# A helical minibinder against a PadR family regulator

The starting design is a 74-residue minibinder that lays helices 1 and 3 against its target, a PadR family transcriptional regulator from Thermococcaceae. All structures and outcomes here are computed predictions, untested by experiment.

Target sequence: MEELSPALVVLLFLEDFARENPSIRKGAKYFEWQKRYDGYDVAYSIVGATLAELIHEGYIELESKKKLFRKSIIFTRKRLIPKKYGILGRGLNSISEYTPTPLHSALFLVFPVSRFPAAFLGTYIIEKELKDEEPEKLRSNPEVVKYKEKLKALLEEFKEGNPELWSGIKKEIDKACQLVRGKQGYTLYSPLDMLEEKKK

Starting binder: MTLKQRIDYLQRYMLKQIDRELPDNEEAQKLKKEIEALRKDIKGGMPAEEANKKFQKIKFKFADIVNKHLEENQ

Predicted complex (target, then binder):
């Protein structure tokens, strides 16, 4: 039996990990959830939960380093990351073991399109990890729910215990994805833009 | 750092890693030539979005080659 990835579990339970878009009708079908939820929150939660579990299991280390006026987040891979972690783990394995690397550089190796992180991650997870499984069947499975609660607690504990590090991680994800920020928030790309592009 | 500068930084990292850890890997040597060709095209004025799209394919090939190598040596 294959273990579920943190990325897939976050995607299955986005109501626990991401803010709803205010203009999306309540009761949208499951596969429309990418339109229902804030694309930045989706990306932050998928990547964040994966990083939090990788740290907890001892596969990676994240370190905040101060140089003059700037903080950077340094990624170090300590062990081979298992296939369970999918494209995120495969991409992070591309960084040599025990080779400290800026997190945004490591993440840039992961993302195939710098402007569509949530849409790419969601589509890839559905195609490669969920495949033909029914989301509702997985969501009702007690073992999946138990793992989701563990993952949610792990991510929340990480954020609360490390608020400056978490803020830095979000900035590193933004850099890796080439996100353009307007005065009122992120504006350039969303999961919906990626999905609409594929329909054409 | 601009998108082209970030691509160049990682392409140089990949070239160094291939030379250091994958010198006898045929797939890696083919990828090295693809990286060098893309670097030439970017220097020749390729638009950043096209460069990123082509670099995506290189990233996936690099990840596959490295993961295969790590699994074989574990």
């Amino acid at each position: 039996m294959e273990e579920l990835s943190p990325a897939l579990v976050v995607l299955l339970f986005l109501e626990d990990f991401a803010r709803e878009n205010p203009s999306i009708r309540k009761g949208a079908k499951y596969f429309e959830w990418q339109k229902r939820y804030d694309g930045y929150d989706v990306a932050y939660s998928i990547v964040g939960a994966t990083l939090a579990e990788l740290i907890h299991e001892g596969y990676i280390e994240l370190e905040s380093k101060k140089k003059l006026f700037r903080k950077s987040i340094i990624f170090t891979r300590k062990r081979l990351i298992p296939k369970k972690y999918g494209i995120l783990g495969r991409g992070l394995n591309s960084i040599s073991e025990y080779t400290p690397t800026p997190l945004h550089s490591a993440l840039f190796l992961v993302f195939p399109v710098s402007r569509f992180p949530a849409a790419f991650l969601g589509t890839y997870i559905i195609e490669k990890e969920l495949k033909d499984e029914e989301p509702e069947k997985l969501r009702s499975n007690p073992e999946v729910v138990k793992y989701k609660e563990k993952l949610k607690a792990l991510l929340e504990e990480f954020k609360e215990g490390n608020p400056e590090l978490w803020s830095g991680i979000k900035k590193e994800i933004d850099k890796a994805c080439q996100l353009v920020r307007g005065k009122q928030g992120y504006t350039l790309y969303s999961p919906l833009d990626m999905l609409e592009e594929k329909k054409k | 750092m601009t998108l082209k500068q970030r691509i160049d930084y990682l392409q140089r990292y990949m070239l160094k890693q291939i030379d250091r850890e994958l010198p006898d890997n045929e797939e890696a040597q083919k990828l090295k030539k693809e990286i060098e060709a893309l670097r030439k095209d970017i220097k020749g004025g390729m638009p950043a979005e096209e460069a990123n799209k082509k670099f995506q394919k290189i990233k996936f090939k690099f990840a596959d080659i490295v993961n295969k190598h790590l699994e074989e040596n574990q």

Binder residues L3, I7, L10 and F55 gather around target F108, while Y13, Q17, R20 and E21 on helix 1 hydrogen-bond to S96 in a target loop. Helix 3 runs past target P112, R90 and N93, bringing the binder's C-terminus onto target L80. Each round mutates the best design so far.

## The far end of helix 3

Round 1 makes V66Q+N67Q. Binder V66 only grazes target N93 and S94, whereas N67 rests against target R90 and N93, hydrogen-bonding to N93 and the R90 backbone. Predicted affinity decreases sharply from the start. No reliable pose emerges, so there are no new contacts to read, and neither mutation can be singled out.

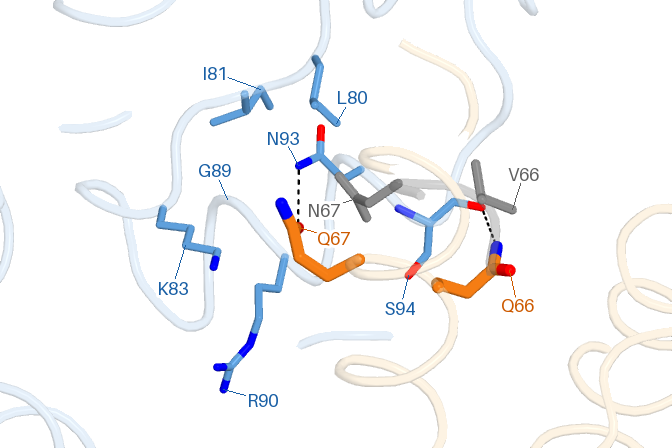
V66Q+N67Q near target R90, N93 and S94, with old side chains gray, new ones orange and target residues blue. In every panel, a dashed line is a polar contact in that particular model; the text follows the consensus of the predictions, so the two can differ.

Round 2, L70K, replaces a leucine lying against target L80. For this variant, modelled affinity falls relative to the start. The lysine still reaches L80 but brings its positive charge near target R77, so repulsion is the likely cost.

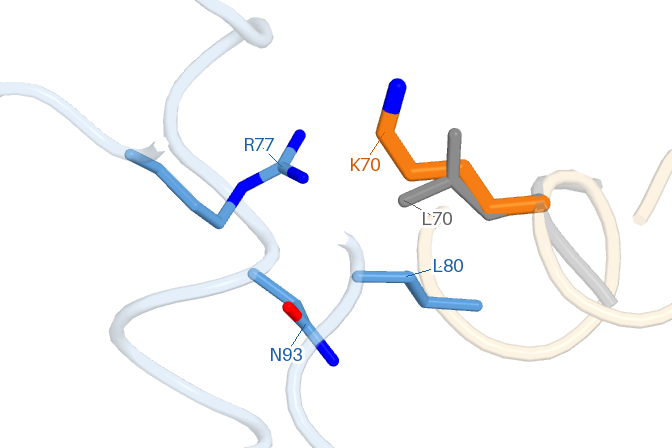
L70K beside target R77, L80 and N93.

## Around target F108 and the neighboring loops

Round 3 combines R6E+Q56M. Binder R6 leans on target F108 and bonds to the target's K175 backbone; binder Q56 touches target P112. The predicted outcome is better engagement, and both mutations are carried forward. E6 hydrogen-bonds to target S105 and fits against F108 and L179, while M56 covers target P112 and V113. The shorter glutamate may suit this spot better, but this round cannot divide the credit.

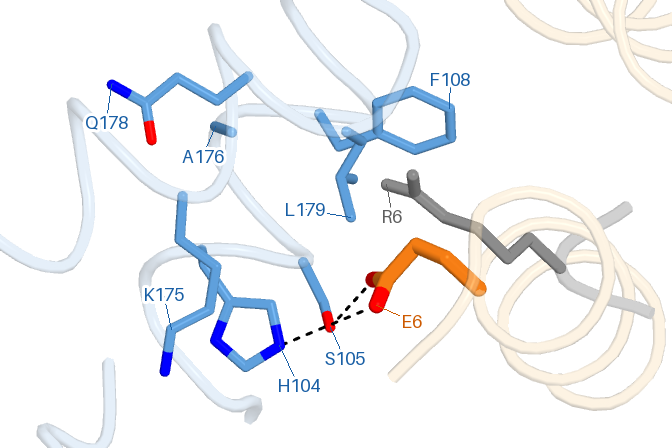
R6E among target S105, F108, K175 and L179.

Round 4 tries N52L, where the asparagine just brushes target F108 and S114. The model suggests this leaves affinity about where it was, so N52 stays. Leucine makes nonpolar contact with target F108 and V180, but a salt bridge from binder E49 to target R115 disappears, perhaps offsetting the gain.

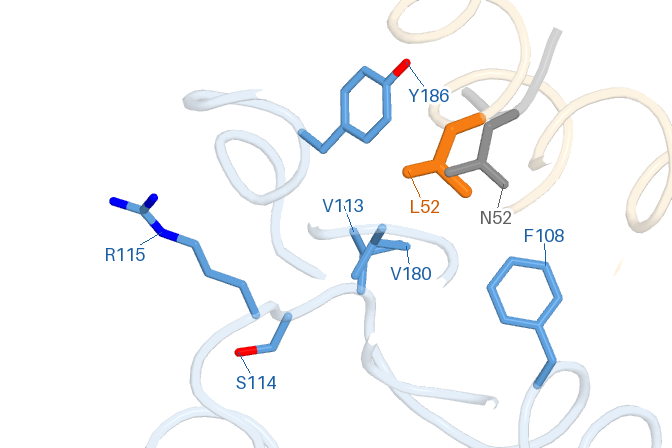
N52L with target F108, S114, R115 and V180.

Round 5 makes Y13Q. The tyrosine lies against target I95 and T99 and bonds to the target backbone at S94 and S96. Predicted binding is greatly improved, and Y13Q joins the best design so far. Glutamine keeps the T99 contact and hydrogen-bonds to target T101, while binder Q17 settles against target S96 and bonds to the S94 backbone. Plausibly, a slimmer polar side chain lets helix 1 sit more comfortably along this serine- and threonine-rich loop.

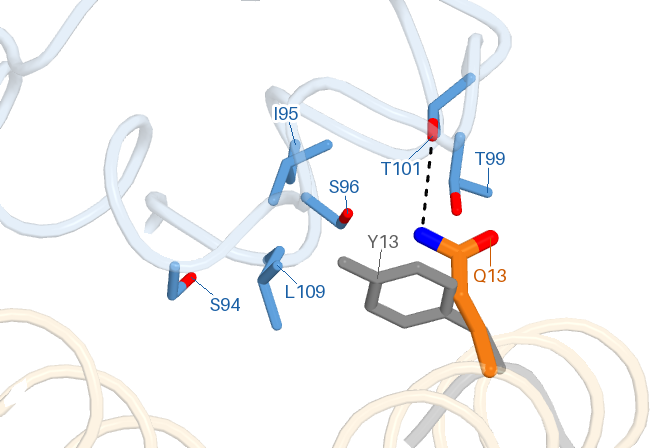
Y13Q along target S94, I95, S96, T99 and T101.

Round 6 repeats N52L in this new background, where N52 skims target F108 and V180. Computed affinity is roughly maintained, and the mutation is set aside. Leucine nestles against target F108, V113 and V180, while binder Q13 loses its bond to target T101. Again, added nonpolar contact here brings no clear benefit.

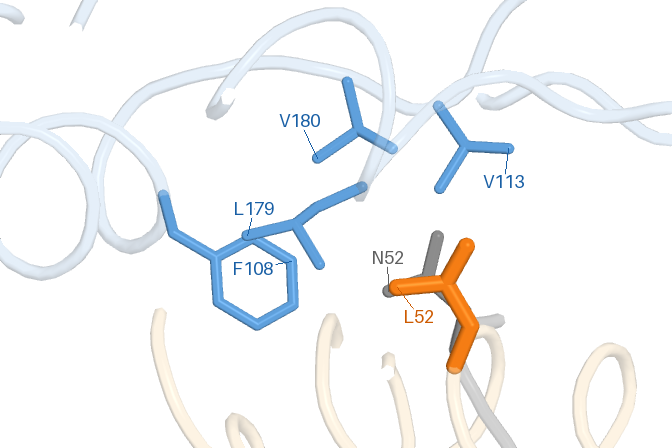
N52L with target F108, V113, L179 and V180.

Round 7, F60L, changes a ring that now rests on target P112. For this variant, expected affinity stays about level, and F60 is retained. Leucine manages only a glancing contact with target Y124, suggesting that the ring contributes little. Binder Q13 also lets go of target T99 and T101, so the benefit of Y13Q may owe more to removing tyrosine than to those contacts.

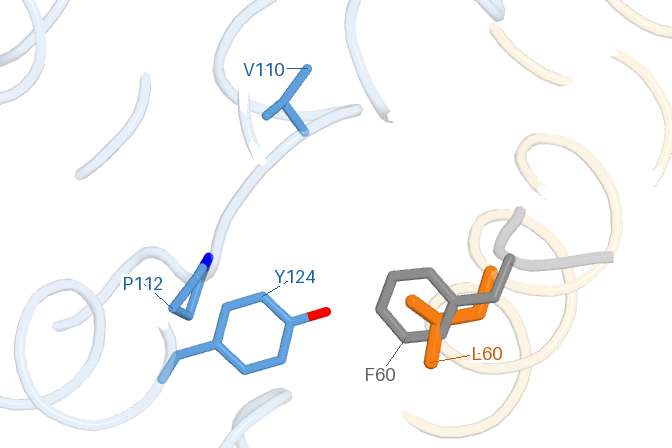
F60L near target V110, P112 and Y124.

Round 8 makes M56Q, restoring the starting residue where methionine covers target P112 and V113. The computed result is an improvement, so the best design so far becomes R6E+Y13Q. Glutamine keeps both contacts and adds a hydrogen bond to the V113 backbone; binder N52 now bonds to the target backbone at L179 and V180. An amide probably suits this loop because it can both pack and pair with exposed backbone. That points to R6E as the useful half of round 3, although the background has since changed.

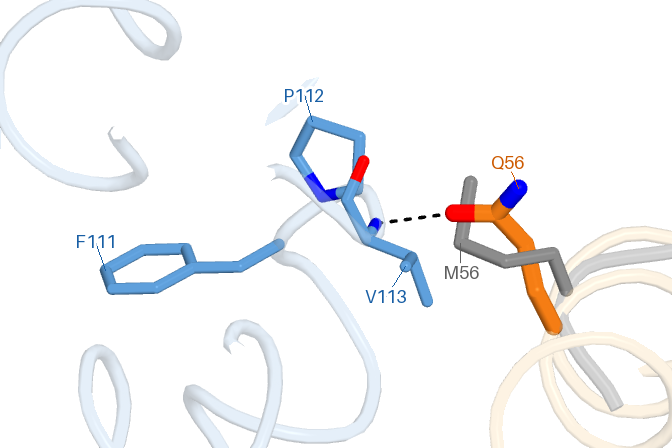
M56Q against target F111, P112 and V113.

## The margins of the interface

Round 9 introduces P23K in a binder loop that makes no lasting contact with the target. The model puts affinity about where it was, and P23 stays. Lysine finds no steady partner either, as one might expect away from the binding face.

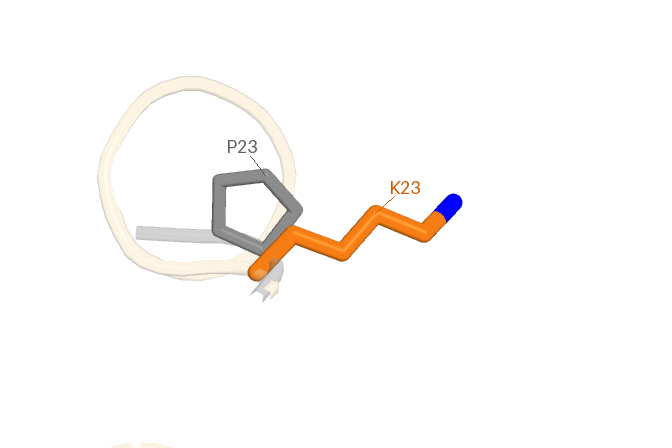
P23K, with no target residue close enough to draw.

Round 10, Y9L, replaces a helix 1 tyrosine that sits on target P102. Predicted binding is essentially preserved, and Y9 is kept. Leucine has no persistent contact with the target, so the ring-on-proline interaction appears dispensable.

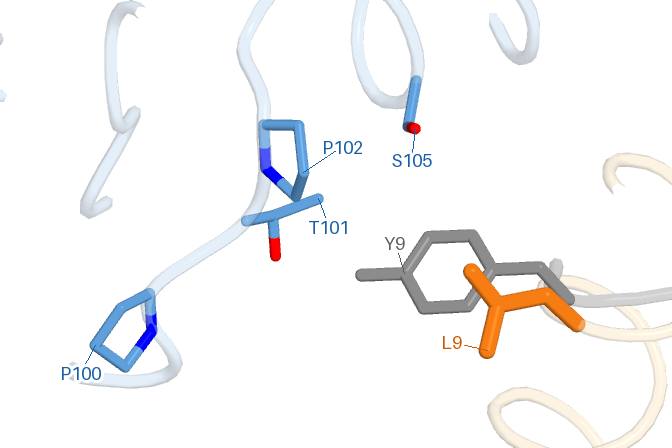
Y9L near target T101, P102 and S105.

Round 11 makes E71F, at a glutamate now only loosely touching target K83. Modelled affinity is about maintained against the best design so far, which stands. The ring spreads over target L80, P82 and K83, but this edge may be too exposed to reward extra packing.

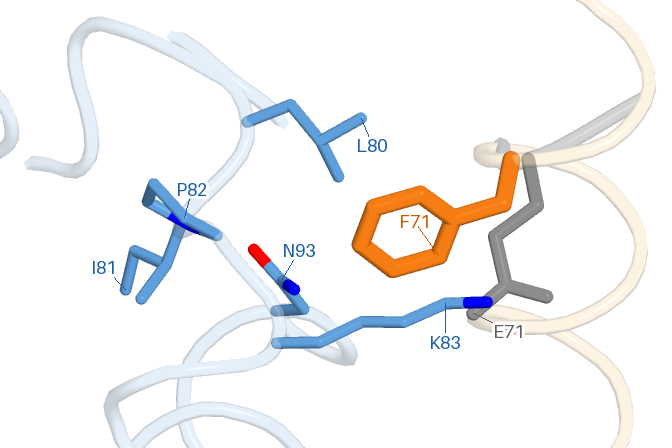
E71F beside target L80, P82 and K83.

## The middle of helix 3 and the adjoining helix 1

Round 12 pairs K59I+D64Y. Binder K59 lies along target L109 and hydrogen-bonds to the backbone of target F108 and F111; binder D64 forms a salt bridge with target R90. For this variant, predicted affinity falls steeply, and the pair is dropped. Isoleucine keeps only the L109 contact, and tyrosine finds no stable partner. Lysine is well suited to the free carbonyls at the end of a target helix, but losing either its bonds or the salt bridge could explain the result.

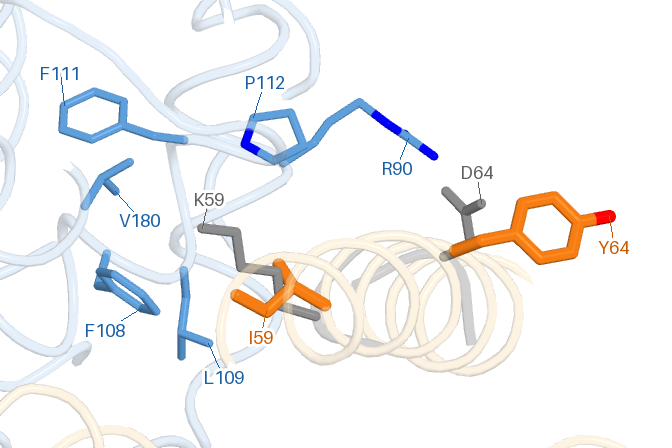
K59I+D64Y with target R90, F108, L109 and F111.

Round 13 makes Q17M+K59Q, changing that same lysine and the glutamine that touches target S96 and bonds to the S94 backbone. The modelled outcome is a large loss of engagement, and neither is kept. M17 hardly reaches those serines. Q59 bonds to the backbone of target F108 and L109, but lacks the F111 bond and the positive charge. Both variants without K59 fare badly, which makes it a suspect, though it is never mutated alone.

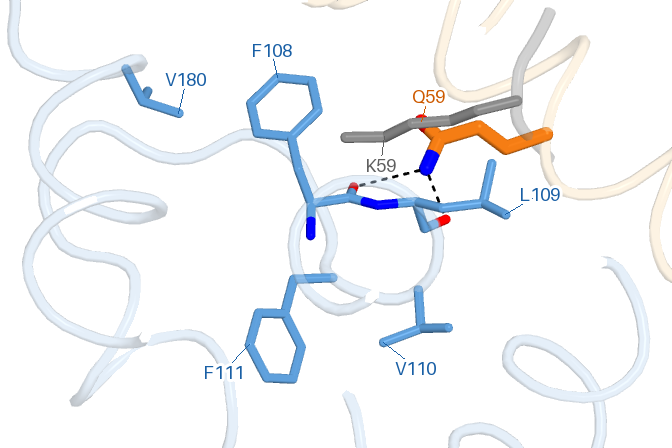
K59Q beside target F108, L109 and F111.

## The patch around target L80

Round 14 tries L70Y, with the leucine now resting on target L80 and N93. The model suggests affinity is little changed, so L70 remains. Tyrosine keeps both contacts and hydrogen-bonds to target R77. Since a bigger, neutral residue is tolerated, charge looks more likely than size to explain the L70K result.

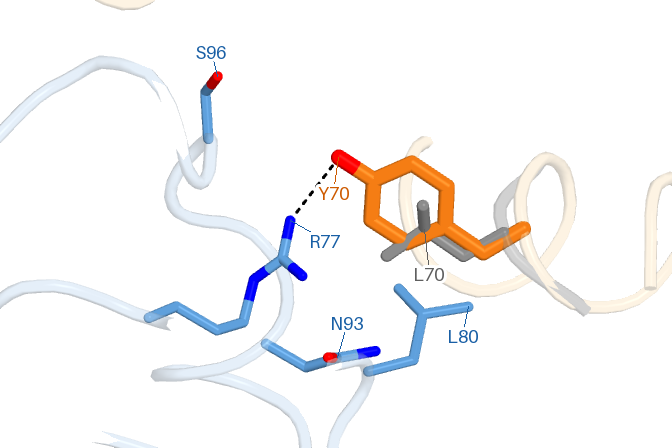
L70Y with target R77, L80 and N93.

Round 15, Q74L, alters the binder's C-terminal residue, which leans on target L80. Computed binding is more or less preserved, and Q74 stays. Leucine touches the same residue; a probably mobile chain end may gain little from being more hydrophobic.

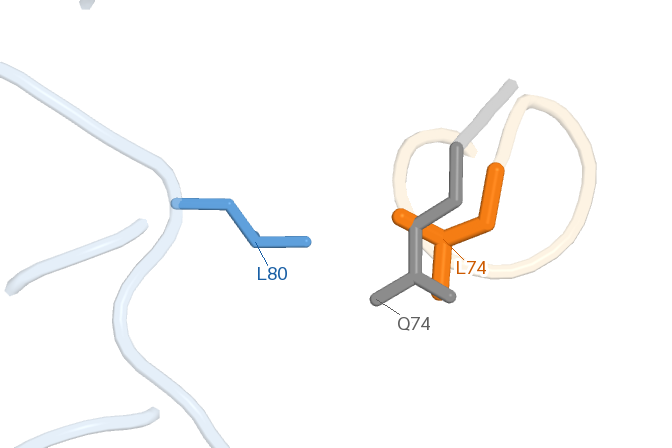
Q74L next to target L80.

## The target loops at S96 and P112

Round 16 combines Q17R+F60L. Binder Q17 engages target S96 and the S94 backbone, and binder F60 sits on target P112. Predicted affinity decreases against the best design so far, and the pair is discarded. R17 bonds to the backbone of target N93 and S94 but approaches the positive target R77, while L60 scarcely meets target Y124. Binder E21 also loses its bond to target S96. F60L alone is neutral in the earlier background, so the arginine is the likelier cause, perhaps through repulsion.

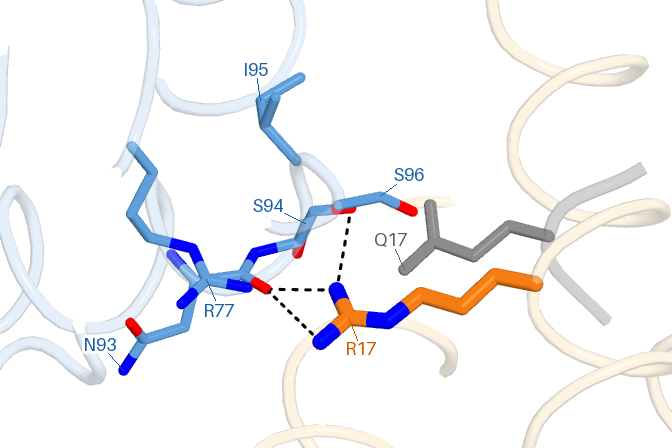
Q17R near target R77, N93, S94 and S96.

Round 17 makes Q56W, where glutamine fits against target P112 and V113 and bonds to the V113 backbone. For this variant, expected affinity falls, so Q56 stays. Tryptophan reaches target F111, P112, Y124 and M194, but the V113 bond goes, as do those from binder N52 to target L179 and V180. As with methionine, nonpolar bulk seems a poor trade for these backbone bonds.

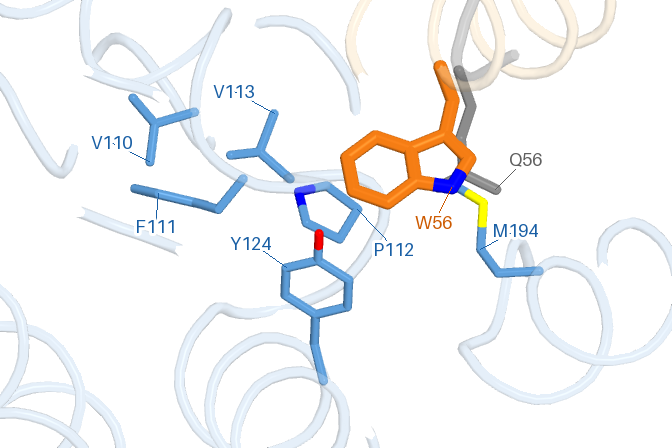
Q56W among target F111, P112, V113, Y124 and M194.

## The interface as a whole

The best design overall is R6E+Y13Q, from round 8. It has a confidently modelled interface and is predicted to bind far better than the start.

Final binder: MTLKQEIDYLQRQMLKQIDRELPDNEEAQKLKKEIEALRKDIKGGMPAEEANKKFQKIKFKFADIVNKHLEENQ

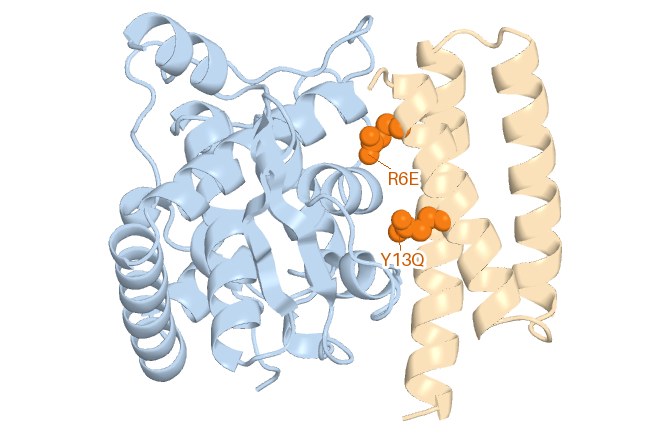
The final complex, with the target pale blue, the binder pale orange and the side chains of R6E+Y13Q as orange spheres.

The predictions favor a hydrophobic center surrounded by polar side chains, many reaching target backbone. Binder L3, I7, L10 and F55 form that center around target F108, though no round tests them. On helix 1, the preferred residues are glutamate at 6, facing target S105, and glutamine at 13 and probably 17. On helix 3, glutamine is favored at 56. Paired mutations also argue, less directly, for keeping K59 against the target backbone, D64 opposite target R90, and the compact V66 and N67.

The predictions disfavor positive charge near target R77, at binder position 70 and probably 17, along with tyrosine at 13 and large nonpolar residues at 56. Binder positions 9, 23, 52, 60, 71 and 74 tolerate the substitutions tried, but extra hydrophobicity at 52, 71 or 74 brings no clear gain in predicted affinity.